User: The target is tail tubular protein A from Kiloniella.

Target sequence: MSSKVEICRDALQILGDKSIVSLEDSSKEARQCKIAYPRAVETVLRAYPWSCAIRRVKLAVSAEASAFGEWKRYRRPVDDIQVLPITTTGEANGLPVTYQLEGRYILCHQDAPLYYRYISSEVEPSDMPPDLRRVVAAQLAVRLAEVLTGSQTKLNMALGLYRNDLALAKASDMMEDGVSNIVPSSWVEARN

Starting nanobody: QVQLVETGGGLVQPGGSLRLSCTASGFDISSYAMNWVRQAPGKGLEWLSGISNLEGRTYYADSVKGRFTISRDNAKNTLYLQMNSLQPDDTAVYFCARRSTDSRGNVKYYWGQGTQVTVSS

This is the structural model for those sequences.
Amino acid sequence: MSSKVEICRDALQILGDKSIVSLEDSSKEARQCKIAYPRAVETVLRAYPWSCAIRRVKLAVSAEASAFGEWKRYRRPVDDIQVLPITTTGEANGLPVTYQLEGRYILCHQDAPLYYRYISSEVEPSDMPPDLRRVVAAQLAVRLAEVLTGSQTKLNMALGLYRNDLALAKASDMMEDGVSNIVPSSWVEARN
Amino acid sequence: QVQLVETGGGLVQPGGSLRLSCTASGFDISSYAMNWVRQAPGKGLEWLSGISNLEGRTYYADSVKGRFTISRDNAKNTLYLQMNSLQPDDTAVYFCARRSTDSRGNVKYYWGQGTQVTVSS
Repeated sequence: MSSKVEICRDALQILGDKSIVSLEDSSKEARQCKIAYPRAVETVLRAYPWSCAIRRVKLAVSAEASAFGEWKRYRRPVDDIQVLPITTTGEANGLPVTYQLEGRYILCHQDAPLYYRYISSEVEPSDMPPDLRRVVAAQLAVRLAEVLTGSQTKLNMALGLYRNDLALAKASDMMEDGVSNIVPSSWVEARN
Repeated sequence: QVQLVETGGGLVQPGGSLRLSCTASGFDISSYAMNWVRQAPGKGLEWLSGISNLEGRTYYADSVKGRFTISRDNAKNTLYLQMNSLQPDDTAVYFCARRSTDSRGNVKYYWGQGTQVTVSS
């Protein structure tokens, strides 16, 4: 039910196109879904710090030395698609750490371990709430519209659904967040 | 149960090549970022390379960039490291690794037993 194939089927249904049984089908639809799916997921995951995609790790200093000896280098995890604000404790409202990004490295003066938060690409469909799965399906439909339908009307419809579903999913995610990893505590307390 | 088994290590002359394999069981390798790390005698772990679960993007440590190539075969659930232009400094036990992180930030790695690579004349 909450699989990669089901999201692809939902996207194809949005476009009114032929469905698939498996991503390994020999059809144009299956091939295009296989290509577009990871791109659609990344686009959606980068659009908002979804609770299900936030990861917290303790980073050790990288063995690769910094050219400027005072600076410590920390390697971003391979699944990291977006850096979140860095603090000394890893709490979103903690004391900020000044840093620079150079490729896959974080440069800062903070001693190890670096308490690091980021948006992960390792979010399986079964870990996504239903609202988020709908957003991914809509974004996938946007990416598939031209190659599968050639219709500006269907592209515009898919864009509209994407924007609407994204807004609703963001609202739902914010309401479910009892402890803010990315929202100031004053905002949560003010709401209550 | 998550398991990772590395194979393909051995003795090779300087300048030679080896291909390491890591066969995964208990999970779909395409759903997780996968890594190669090594541990030289008396040294700590050194991260070498990673492949993203998202579009298979690849990343390399500066020490191996241009010489090592990470890849995977999703149908065989297997991760590979092609190592070219090997030098004595590359002598180490090589591991593949998958990271696991809960929502509280606790990190656990799944490691294989490792495979020994020795580069000597």

Advisor: All structures and binding outcomes here are predicted rather than measured.

User: Numbering each chain sequentially, what does L54M in the nanobody's CDR2 do?

Advisor: Predicted affinity is lower, so the starting design remains the incumbent, the best so far. Both leucine and methionine lie against target P38, E42 and S121, so the contacts don't explain the drop.

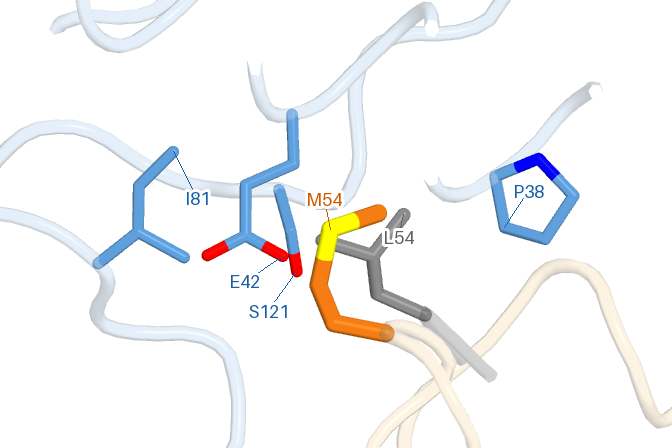
L54M near target P38, E42, I81 and S121, with the old side chain gray, the new one orange and target residues blue. In every panel, a dashed line is a polar contact in that particular model; a bond that most other predictions lack is treated as absent in the text.

User: What about R99T in CDR3?

Advisor: It scores far above the start and becomes the incumbent. Arginine rests on target P77, forms a salt bridge with D79 and hydrogen-bonds to Y118. Threonine instead sits against target E122 and hydrogen-bonds to it. The pose shifts, and binder L54 reaches target V41. The shorter side chain may let the nanobody settle into a fit worth more than the salt bridge.

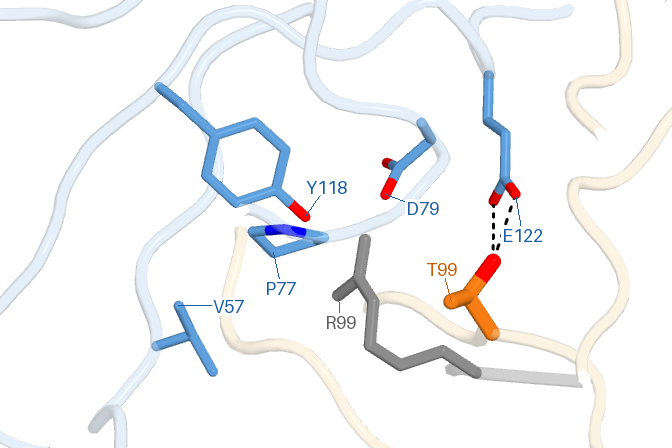
R99T with target V57, P77, D79, Y118 and E122.

User: How does Y59N in CDR2 fare?

Advisor: It scores far below the incumbent. Tyrosine lies against target V78 and R104, whereas the asparagine variant cannot be placed reliably on the target. Losing the broad aromatic surface probably removes an important support.

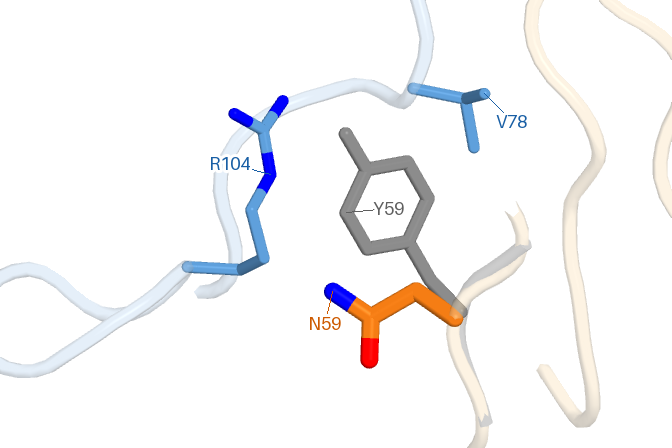
Y59N overlaid on the earlier pose, with target V78 and R104.

User: And G105S in CDR3?

Advisor: Predicted affinity is essentially unchanged, and glycine stays. Serine keeps the backbone-to-backbone hydrogen bond with target R56 and adds a hydrogen bond to the backbone of target I54. An extra polar contact need not help, since it often just replaces one with water.

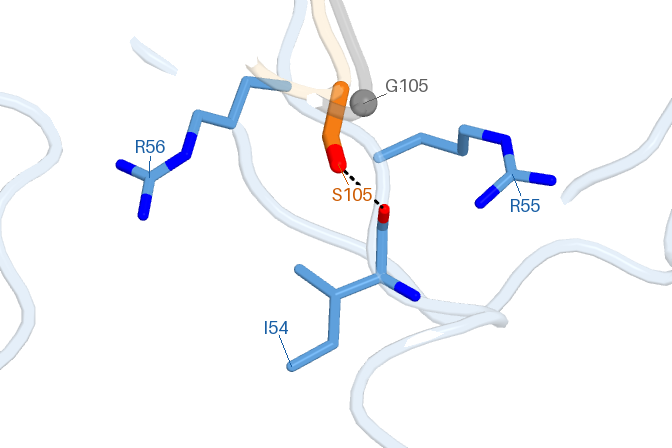
G105S beside target I54, R55 and R56.

User: What happens with G50I in CDR2?

Advisor: Predicted affinity is far lower, so the mutation is dropped. Glycine only grazes target V78, and with isoleucine no dependable binding arrangement emerges. There may be no room here for a bulky, branched side chain.

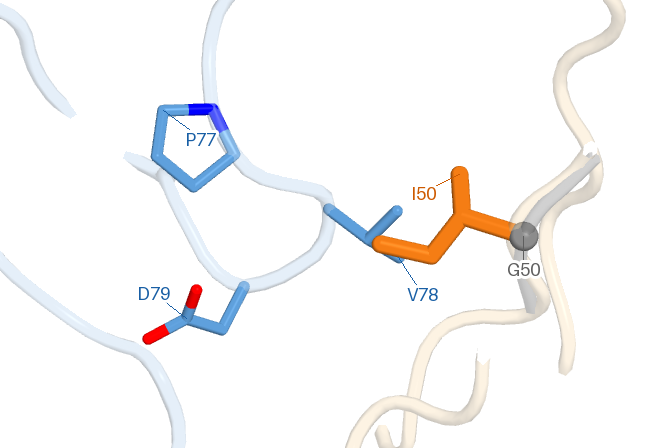
G50I overlaid on the earlier pose, with target P77, V78 and D79.

User: What does Y32L in CDR1 do?

Advisor: It scores above the incumbent and is carried forward with R99T. Either side chain rests on target E122. Elsewhere, binder E55 gains contact with target P38, while binder L54 loses target V41. Leucine may fit more comfortably than the ring, though these contacts give no clear reason.

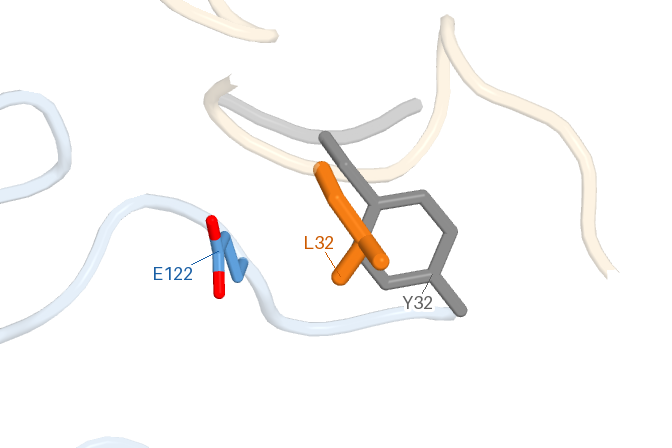
Y32L beside target E122.

User: How about R57S in CDR2?

Advisor: This trial scores far below the incumbent. Arginine forms a salt bridge with target E42, while serine finds no lasting partner. Binder N53 also stops resting against target E122. The position appears to need arginine's reach, its positive charge, or both.

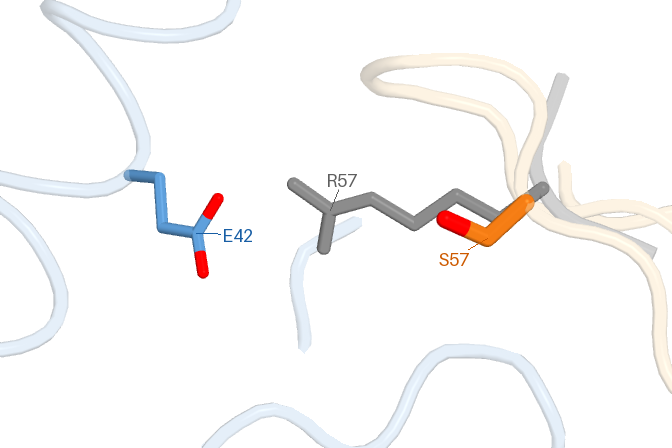
R57S beside target E42.

User: And V107W in CDR3?

Advisor: Predicted affinity is lower, so valine stays. Valine lies along the target strand at R55, R56 and V57, with a backbone-to-backbone hydrogen bond to R56. Tryptophan gives up that bond and touches target V57, L59 and P77.

Elsewhere, binder S31 gains a hydrogen bond to target E124, and binder L54 regains target V41. However, binder E55 loses both target P38 and its salt bridge with R39, and binder T101 loses target R55. The large ring seems to disturb the strand pairing more than its new contacts can repay.

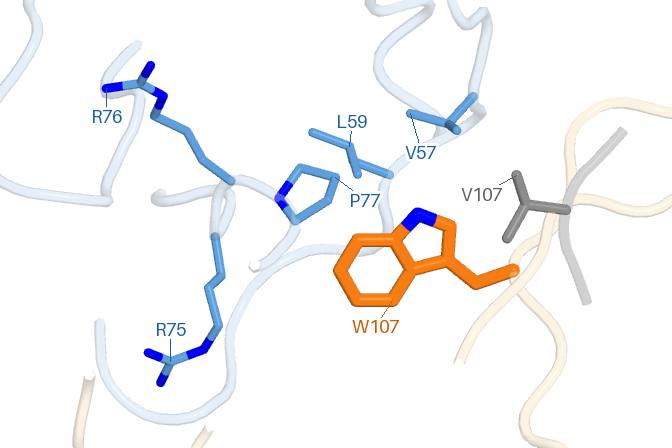
V107W with target V57, L59, R75, R76 and P77, the old binder overlaid on the new pose.

User: What comes of E55M in CDR2?

Advisor: Predicted affinity is higher, making Y32L/E55M/R99T the incumbent. Glutamate touches target P38 and forms a salt bridge with R39, but it also sits near the negatively charged E42. Methionine lies against P38 and R39, plausibly removing that repulsion while offering nonpolar surface to the helix. Binder S31 and L54 also gain contact with target E124 and V41, respectively.

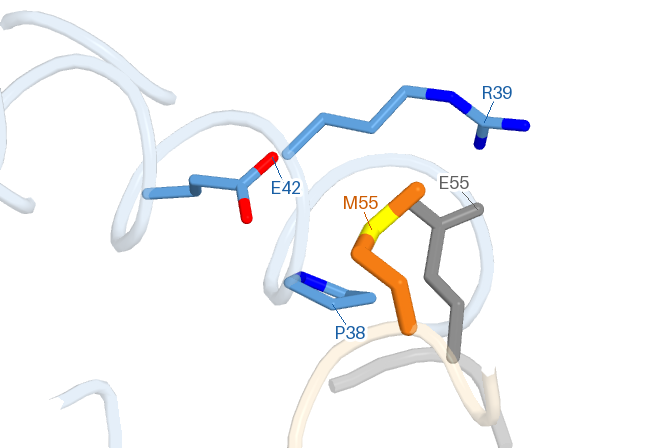
E55M with target P38, R39 and E42.

User: What about M55L at the same position?

Advisor: It scores about level with the incumbent, which keeps methionine. Leucine covers the same target residues, P38 and R39, although the pose shifts, binder S31 leaves target E124 and binder N53 leaves target E122. Either hydrophobic side chain seems to serve.

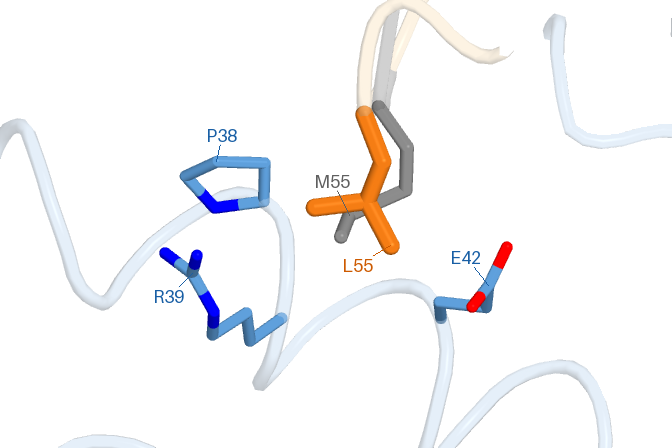
M55L with target P38, R39 and E42.

User: How does Y59F in CDR2 compare?

Advisor: Predicted affinity holds steady, and tyrosine stays. Phenylalanine meets target V78 and R104 as tyrosine does. Set beside Y59N, this suggests that the ring matters and the hydroxyl is dispensable.

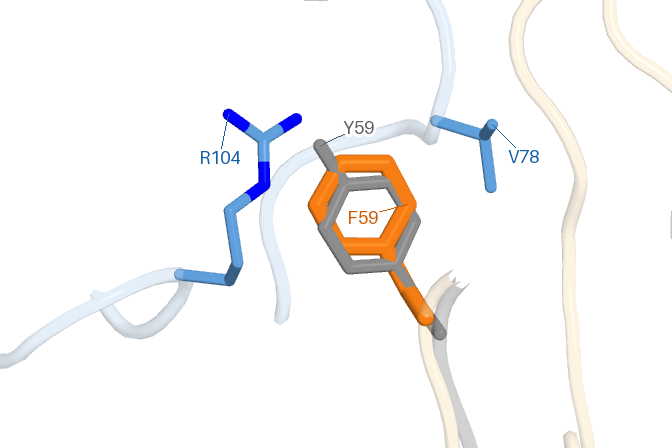
Y59F beside target V78 and R104.

User: And N106D in CDR3?

Advisor: It scores about the same and is not kept. A hydrogen bond to target R56 becomes a salt bridge. Meanwhile the binder's own R104 loses its backbone hydrogen bond to that arginine and brings its positive charge close to it. The gain and the costs may cancel.

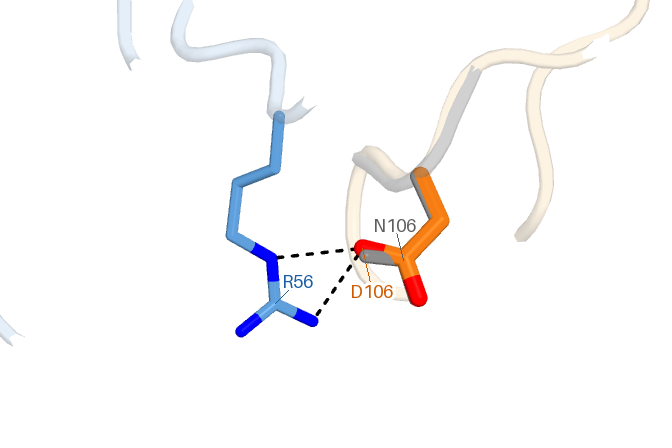
N106D beside target R56.

User: What does M55N in CDR2 do?

Advisor: It scores below the incumbent. Methionine's contacts with target P38 and R39 disappear, and asparagine merely brushes E42. Being uncharged is apparently not enough: the nonpolar bulk shared by methionine and leucine seems to count too.

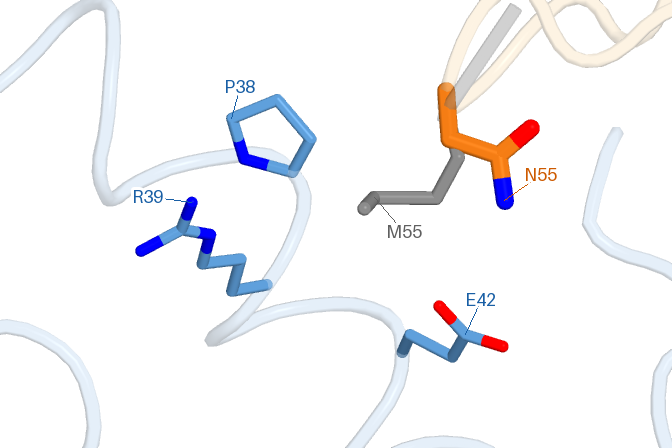
M55N with target P38, R39 and E42.

User: What about R104S in the binder's CDR3?

Advisor: There is little change in predicted affinity, so arginine stays. Its hydrogen bond to target R56 is made through the backbone, and serine keeps only a glancing contact there. The arginine side chain probably contributes little.

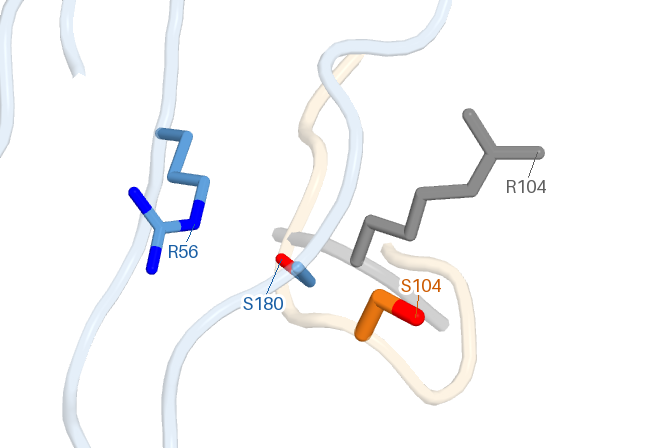
Binder R104S with target R56 and S180.

User: And Y59W in CDR2?

Advisor: It scores on a par with the incumbent, which is retained. Tryptophan also lies against target V78 and R104. All three aromatic residues tried here perform alike, suggesting that a larger ring is tolerated but adds nothing.

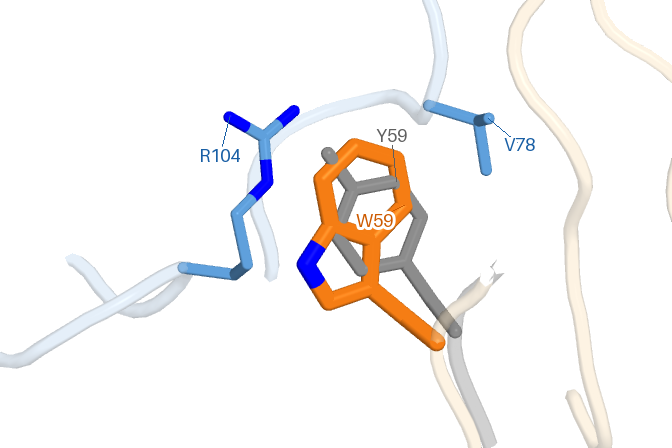
Y59W beside target V78 and R104.

User: Which design is best overall?

Advisor: Y32L/E55M/R99T, whose predicted affinity is far higher than the start's and whose interface is modelled with confidence.

Its sequence: QVQLVETGGGLVQPGGSLRLSCTASGFDISSLAMNWVRQAPGKGLEWLSGISNLMGRTYYADSVKGRFTISRDNAKNTLYLQMNSLQPDDTAVYFCARTSTDSRGNVKYYWGQGTQVTVSS

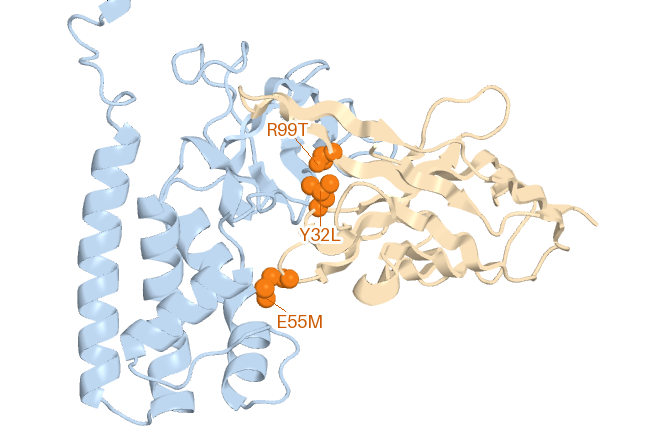
The whole complex, with the target pale blue, the binder pale orange and the Y32L/E55M/R99T side chains as orange spheres.

User: What does this target want from a binder?

Advisor: At the target helix spanning P38 to E42, the predictions favor leucine at binder position 54, methionine or leucine at 55, and R57 to pair with target E42. They favor an aromatic ring at binder 59 against target V78 and R104. Around target E122, they prefer a small polar threonine at 99 and leucine at 32, with binder N53 hydrogen-bonding to neighboring target S121. In CDR3, G105 and V107 pair with the backbone of target R56, and positions 104 to 106 tolerate the mutations tried.

On the binder, the predictions argue against bulk at 50, tryptophan at 107, arginine at 99, methionine at 54, glutamate or asparagine at 55, and small polar replacements at 57 or 59.